Point mutations in a minibinder against a Capnocytophaga TonB family domain protein

The target was a TonB family domain protein from Capnocytophaga, or possibly one domain of it, with this sequence: MKTKILILFTFLFAGYSYAQIVSCDFNAKGVQEEEFPIPFYVVEEKPKFMACEDVSKEKEAECFKEQLNKHVIRYFYYPKEAIDKGIEGRININFQINTNGSVTVIGVRGTDKLLETVAKEIIEKLPTFIPGKQGGKPVPVTFSYPINFKLTYKN

The starting binder was a 91-residue minibinder: SIRERLQEALREVREAMRPVSDRIFRGETADFGGLDFILRFADDDPDNPVITDEEGPPDPDRPSEEELEDLYDLFLALYRIDQRLMALLRQ

Structure prediction before any mutation:
């Protein structure tokens, strides 16, 4: 009786392990071809902040820009080292809104690493979005946002 | 193999899509100039600077509206090819 149960468990383990290995291999191969992202203004159904869910179609892009600006204003800071050294500049951040609504920074270009770090941190703090769709299917969507850091000593 | 040829075709399509996507991004940046954050130091209170924000200037190298329409059409045409290749690779 114990020997037959052991053989049965061995076969189930082997079958389970084989199915898991085959499933993992298949999933790994399928994941190698990542979806190419669609620019925000090209995508059929634009990703949205939750606050923009109920706005009319004609106002969706305006609402998105407005919410993004509010987010950047909320988290913006000027690094003390950059102030002390007089470092200014324009930072362009390219980010992707993934199919699950999460955000990935895909590129940061600017004049100085200190400012790029601030800009990246601001974008990484974005909330989960309602994802964009193409042909009724969630797709990754890309957007570009510039942040300008300026210092002015008043007269 | 057929799979290797399909992967090569996908790579080539994506190499064509990247510069089109990059040119579209410049149009997006120009339509939304981002925010200028200005840290101002007052003569009467220099230890307490004030941050103001304002909309940034448009990008002077932005695509024209006609060029953007052509870029959108071209991107979508390439994207359809990309999606067909992806479907074949998943079989």
């Amino acid at each position: 009786m114990k020997t037959k149960i052991l053989i049965l468990f061995t076969f189930l383990f082997a079958g389970y392990s084989y199915a898991q290995i085959v499933s993992c291999d298949f999933n790994a191969k399928g994941v190698q071809e990542e979806e190419f992202p669609i620019p925000f203004y090209v995508v059929e159904e634009k990703p949205k902040f939750m606050a923009c869910e109920d706005v009319s179609k004609e106002k969706e892009a305006e609402c998105f820009k407005e919410q993004l600006n509010k987010h950047v204003i909320r988290y913006f800071y000027y690094p003390k080292e950059a102030i002390d050294k007089g470092i200014e500049g324009r930072i362009n951040i390219n980010f992707q809104i993934n199919t699950n609504g999460s955000v990935t920074v895909i590129g940061v270009r600017g004049t100085d690493k200190l400012l790029e770090t601030v800009a990246k941190e601001i974008i990484e703090k974005l909330p989960t979005f309602i994802p964009g769709k193409q042909g009724g299917k969630p797709v990754p969507v890309t957007f570009s946002y510039p942040i300008n850091f300026k210092l002015t000593y008043k007269n | 193999s057929i799979r290797e040829r399909l992967q090569e075709a996908l790579r080539e399509v994506r190499e064509a899509m990247r510069p089109v996507s990059d040119r579209i991004f410049r149009g997006e940046t120009a339509d939304f100039g981002g925010l200028d954050f200005i840290l101002r130091f007052a003569d009467d209170d220099p230890d307490n600077p004030v941050i103001t924000d304002e909309e940034g200037p448009p990008d002077p190298d932005r695509p024209s509206e006609e060029e953007l329409e052509d870029l959108y059409d071209l991107f979508l045409a390439l994207y359809r090819i990309d999606q067909r290749l992806m479907a074949l690779l998943r079989q």

The site comprised a loop and helical stretch around target residues Glu33 to Val42, a helical face near Lys65 to Ile73, and a strand from Thr142 to Tyr153. All structures and binding effects reported here were computed, not measured. Each design added one mutation to the template, meaning the best sequence up to that point.

Asp43Trp replaced a binder loop residue that grazed target Lys154 and Asn155. Predicted engagement of the target persisted essentially unchanged, and the template was kept. The tryptophan lay against both residues and hydrogen-bonded to the Lys154 backbone, but contacts at a probably mobile chain end may be worth little.

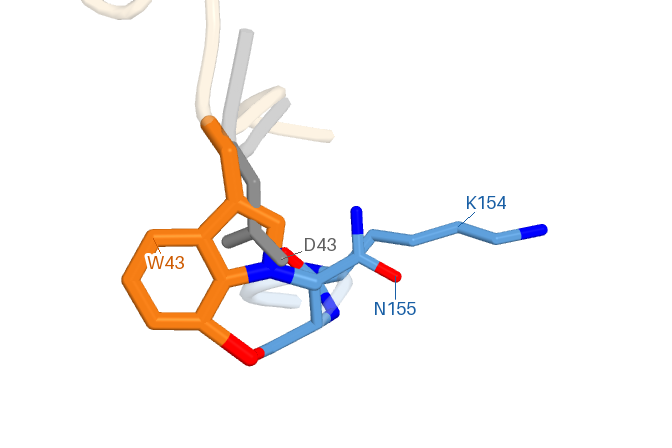
Asp43Trp beside target Lys154 and Asn155, with the old side chain in gray, the new one in orange and target residues in blue. Only one of the repeated predictions is pictured each time, with dashes for its possible hydrogen bonds; the discussion ignores those that don't recur across predictions.

Asp31Lys reversed the charge of a residue in the binder's first helix that lightly contacted target Lys65. Computed affinity stayed about level, and the mutation was not adopted. The lysine found no lasting partner, suggesting that charge here mattered little.

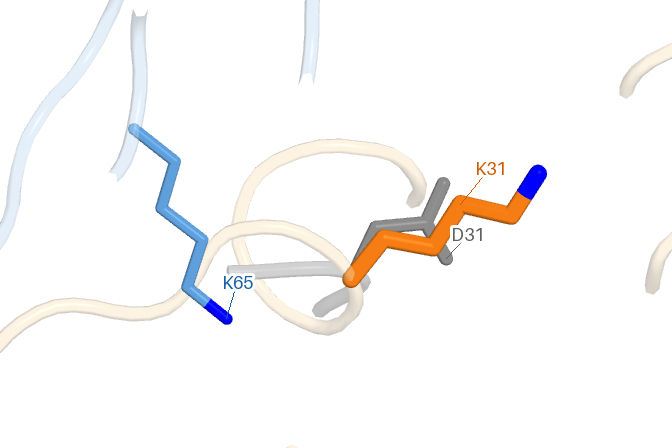
Asp31Lys with target Lys65.

Tyr79Thr shortened a side chain in the binder's second helix that rested on target Ile38. The model expected binding to fall sharply, so the tyrosine stayed. Threonine still reached Ile38, but binder Leu10 lost contact with target Glu33, and binder Gln83 lost its hydrogen bond to target Glu35. A small, β-branched residue probably supported this end of the interface less well than the ring.

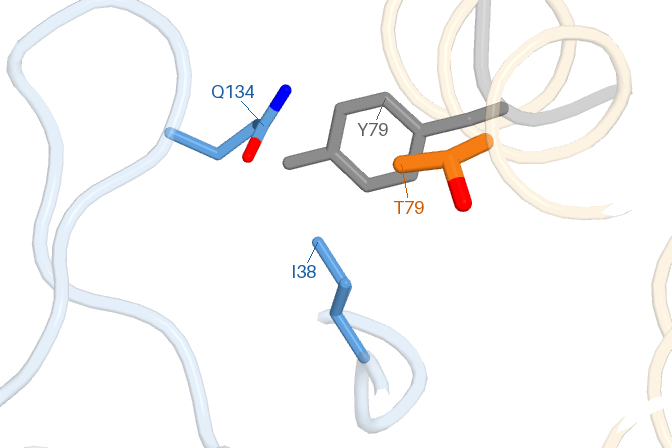
Tyr79Thr with target Ile38 and Gln134, the old binder superimposed on the new pose.

Asp36Ser altered a residue in the binder's first strand that hydrogen-bonded to target Asn148 and formed a salt bridge with target Lys150. The mutation was predicted to be favorable for binding and entered the template. Serine gave up the salt bridge but kept the hydrogen bond. Neighboring binder Leu35 gained contact with target Val72 and a backbone hydrogen bond to Asn148, while binder Asp31 bonded to target Tyr41. Serine generally suits strands better than aspartate and may have improved the pairing between the chains.

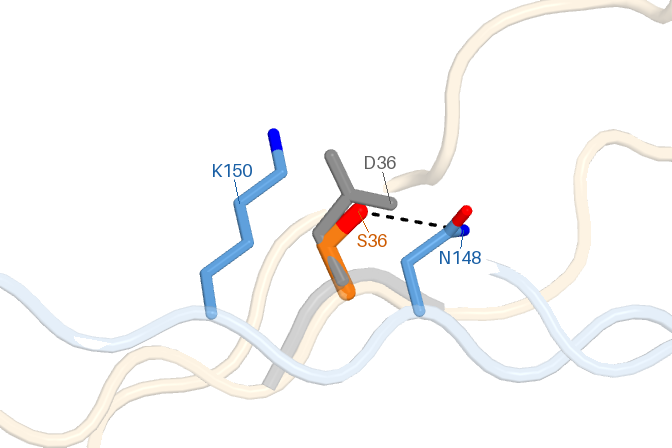
Asp36Ser with target Asn148 and Lys150.

Phe25Gly removed a ring in the binder's first helix that lay against target Pro39, Thr142 and Ser144. Modelled engagement intensified, and this design became the template. Glycine only brushed Ser144, while binder Phe32 gained contact with target Phe40. The bulky ring may have kept nearby residues from settling onto the target.

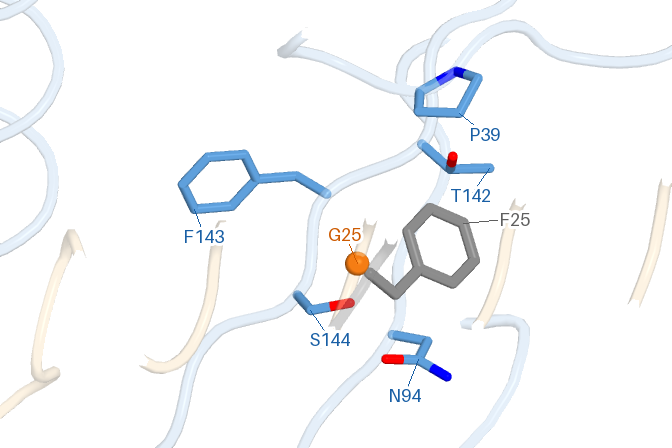
Phe25Gly with target Pro39, Asn94, Thr142, Phe143 and Ser144.

Tyr72Phe removed the hydroxyl from a residue in the binder's second helix that contacted target Tyr41 and Val42. Predicted affinity was about the same, leaving the template as it was. Phenylalanine kept both contacts, which implied that the ring supplied them.

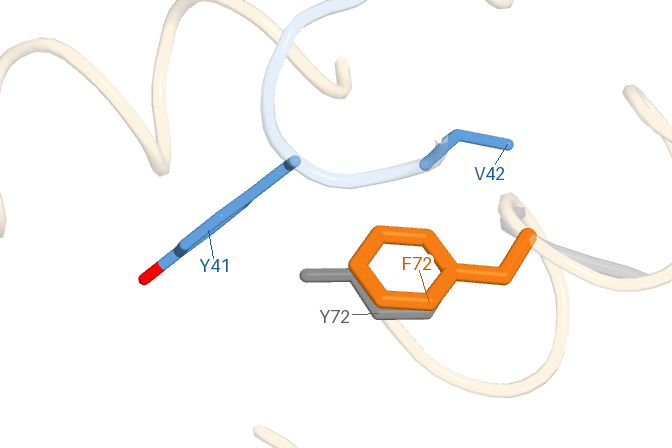
Tyr72Phe with target Tyr41 and Val42, the old binder superimposed on the new pose.

Gly34Tyr added a ring at a binder loop position that skimmed target Tyr145 and Pro146. The model expected binding to hold, and glycine was retained. Tyrosine contacted both residues and target Asn148, and hydrogen-bonded to target Arg90. Binder Leu35, however, lost a backbone hydrogen bond to Asn148, so disturbance of the adjoining strand may have offset the gains.

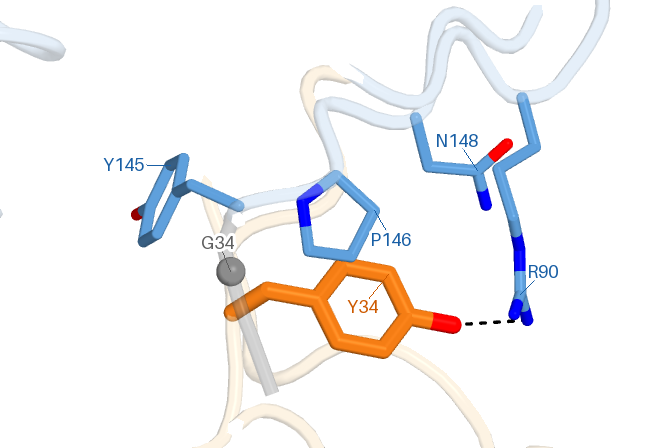
Gly34Tyr with target Arg90, Tyr145, Pro146 and Asn148.

Met17Arg placed a charge in the binder's first helix, where methionine leaned on target Phe36. The mutation was computed to be unfavorable for binding and was dropped. Arginine touched target Phe36 and Pro37, but target Glu35 lost its hydrogen bond with binder Gln83 and its salt bridge with binder Arg90. Accommodating the long, charged side chain may have displaced the second helix.

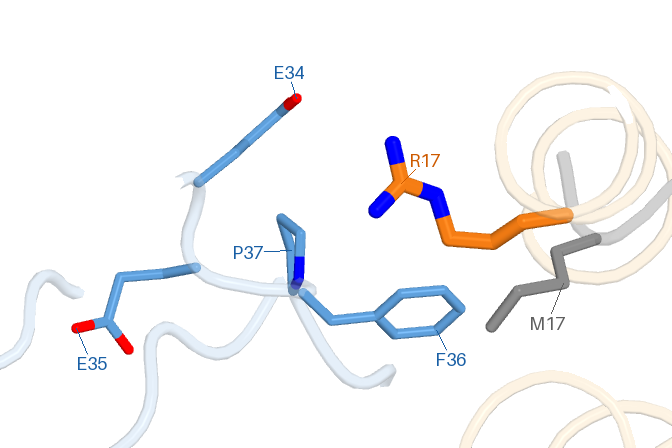
Met17Arg with target Glu34, Glu35, Phe36 and Pro37.

Arg18Leu changed the next binder residue, which also lay against target Phe36. Predicted engagement remained much as before, and the template stood. Leucine preserved the contact, suggesting that nonpolar carbons served here with or without a charge.

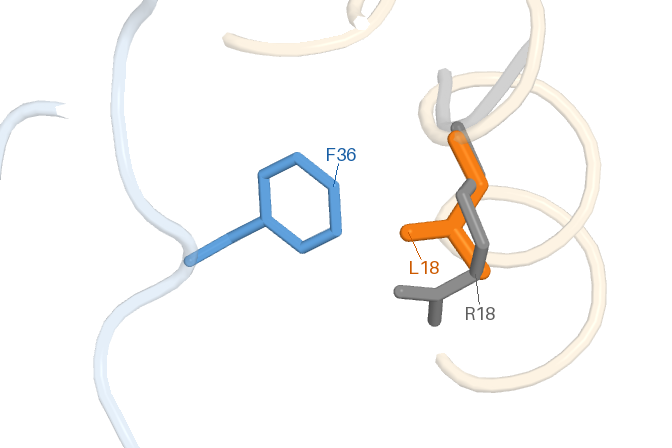
Arg18Leu with target Phe36.

Phe41His exchanged a residue in the binder's first strand that contacted target Ile83 and Tyr153 and paired with the backbone of target Thr152 and Lys154. Computed affinity was roughly flat, so phenylalanine stayed. Histidine kept only the Tyr153 contact, and binder Leu39 now reached that residue too. The contacts did not clearly explain why the losses cost so little.

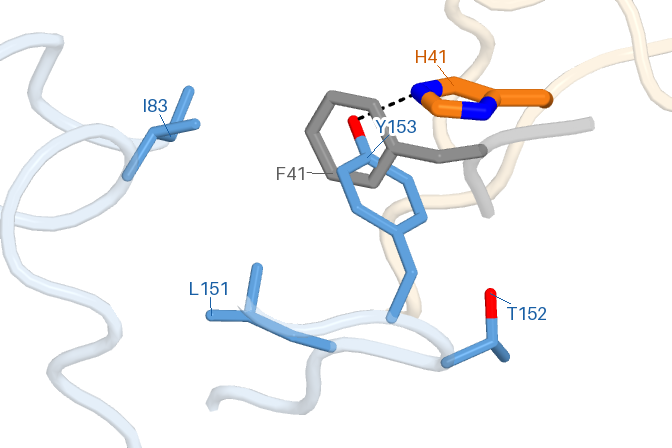
Phe41His with target Ile83, Leu151, Thr152 and Tyr153.

Gly33Pro changed a binder loop residue in marginal contact with target Pro146. The model expected binding to rise, and the mutation joined the template. Proline itself only grazed target Lys65 and Pro146. Elsewhere, the backbones of binder Gly56 and Pro57 gained hydrogen bonds to target Asn148 and Arg90, respectively, and binder Leu68 met target Tyr41, although binder Glu28 lost a bond to the target Ser144 backbone. The benefit was probably indirect, arising from a stiffer loop.

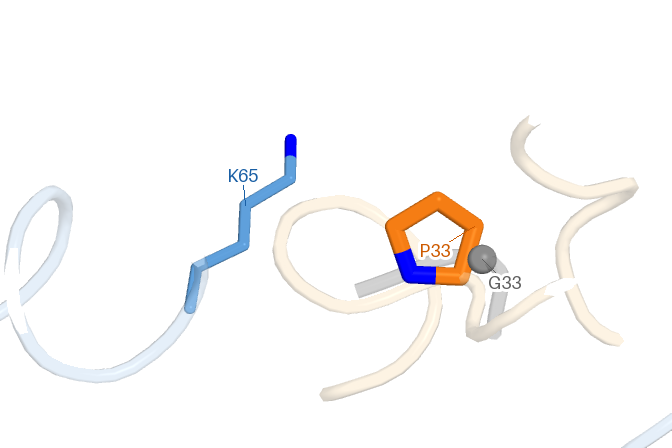
Gly33Pro with target Lys65.

Gly34Phe revisited the binder glycine that skimmed target Tyr145 and Pro146. It was predicted to be strongly unfavorable for binding and was not retained. The ring lay on Pro146, but binder Leu35 lost its contact with target Val72 and its backbone pairing with Pro146, and binder Glu55 lost a salt bridge to target Lys65. Both aromatic replacements thus appeared to disturb the start of the strand. Tyrosine may have compensated through its hydroxyl, but it was tested before binder Pro33 was present, so a less accommodating loop could also explain the difference.

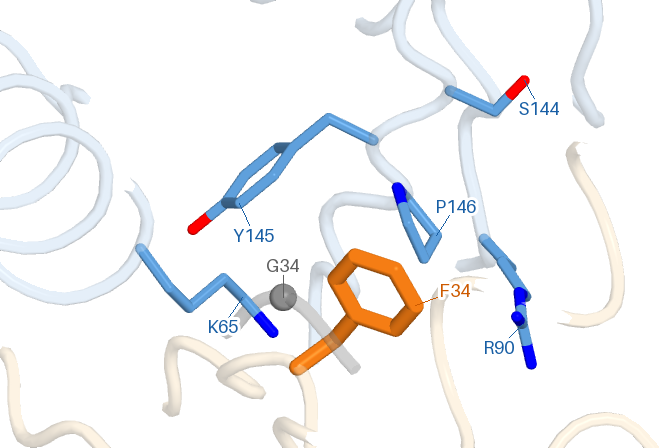
Gly34Phe with target Lys65, Arg90, Ser144, Tyr145 and Pro146.

Arg26Phe replaced a residue in the binder's first helix that sat near the like charge of target Arg109. Modelled engagement waned, and the template kept its arginine. Phenylalanine rested against Arg109, while binder Gly56 lost its backbone hydrogen bond to target Asn148. That loss may have outweighed any relief of repulsion.

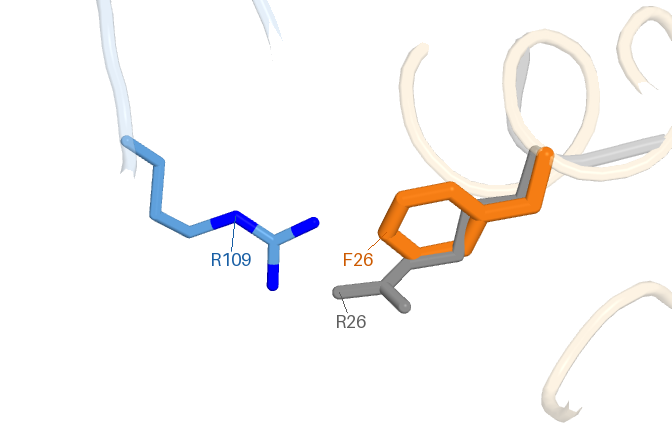
Arg26Phe with target Arg109.

Phe75Arg changed a residue in the binder's second helix that sat among target Phe36, Ile38, Pro39 and Val42. Predicted affinity dropped steeply, and the mutation was discarded. Arginine retained only Ile38 and Pro39, and the binder shifted on the target. Despite a new salt bridge from binder Asp22 to target Arg109, binder Ile24 left target Val42, and binder Glu28 lost its bonds to the backbone of target Phe40 and Tyr41. This hydrophobic patch probably could not accommodate a charge.

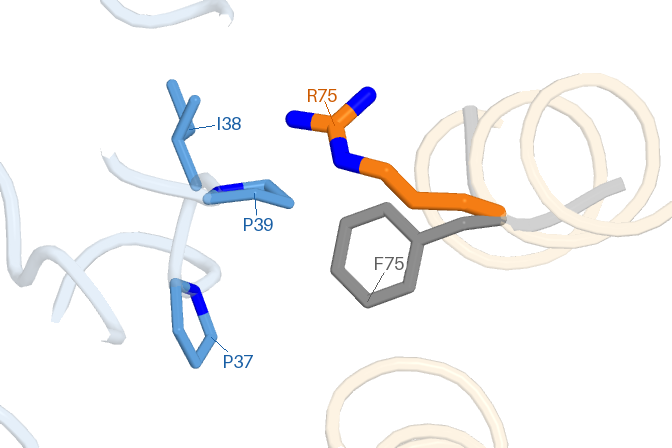
Phe75Arg with target Pro37, Ile38 and Pro39, the old binder superimposed on the new pose.

Phe32Tyr added a hydroxyl to a binder loop residue surrounded by target Phe40, Phe64, Lys65 and Phe143. It was computed to be about neutral for binding and was not adopted. Tyrosine kept the same partners, suggesting that the pocket accepted either ring.

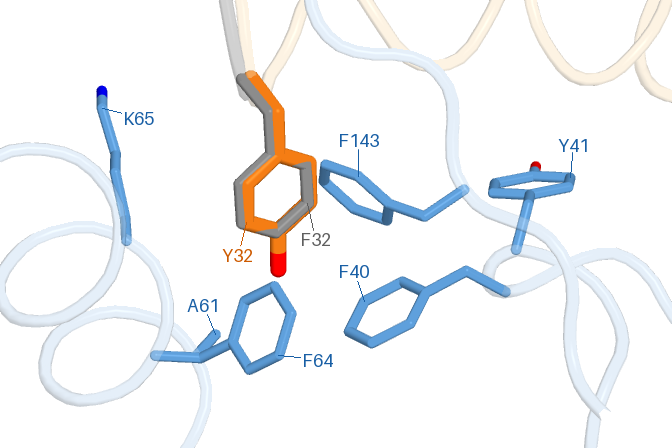
Phe32Tyr with target Phe40, Tyr41, Ala61, Phe64, Lys65 and Phe143.

The best design combined Asp36Ser, Phe25Gly and Gly33Pro. It ranked far above the starting binder in the predictions, and its interface was modelled with confidence. Its sequence was: SIRERLQEALREVREAMRPVSDRIGRGETADFPGLSFILRFADDDPDNPVITDEEGPPDPDRPSEEELEDLYDLFLALYRIDQRLMALLRQ

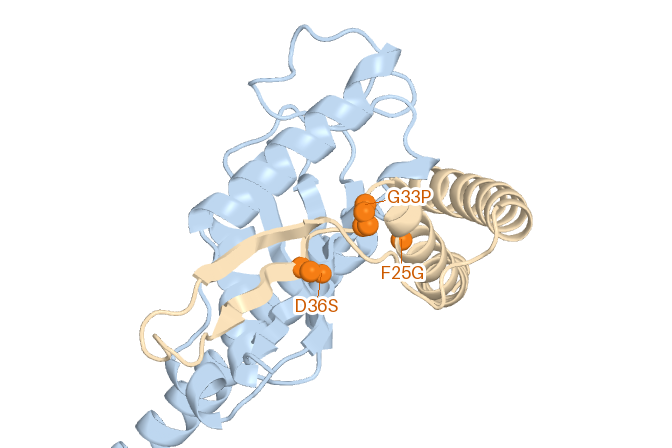
The whole final complex, with the target in pale blue, the binder in pale orange and side chains that differ from the start as orange spheres.

Overall, the predictions favored a binder whose strand from Leu35 to Phe41 paired with the target backbone from Pro146 to Lys154. Along it, hydrophobic binder residues Leu35, Phe37 and Leu39 covered target Val72, Ile73, Phe76 and Tyr78, and serine was preferred to aspartate at binder position 36. Against the target's nonpolar patch from Phe36 to Val42, they favored aromatic rings at binder positions 75 and 79 and methionine over arginine at 17. Polar contacts flanked this patch, from binder Glu28 to the target backbone and from binder Gln83 and Arg90 to target Glu35.

Elsewhere on the binder, the predictions favored glycine at 25 and proline at 33, accepted phenylalanine or tyrosine at 32 and 72, and were indifferent to the mutations tried at 18, 31, 41 and 43. They argued against arginine at 17 or 75, threonine at 79, phenylalanine at 26, and phenylalanine at 34 beside the proline.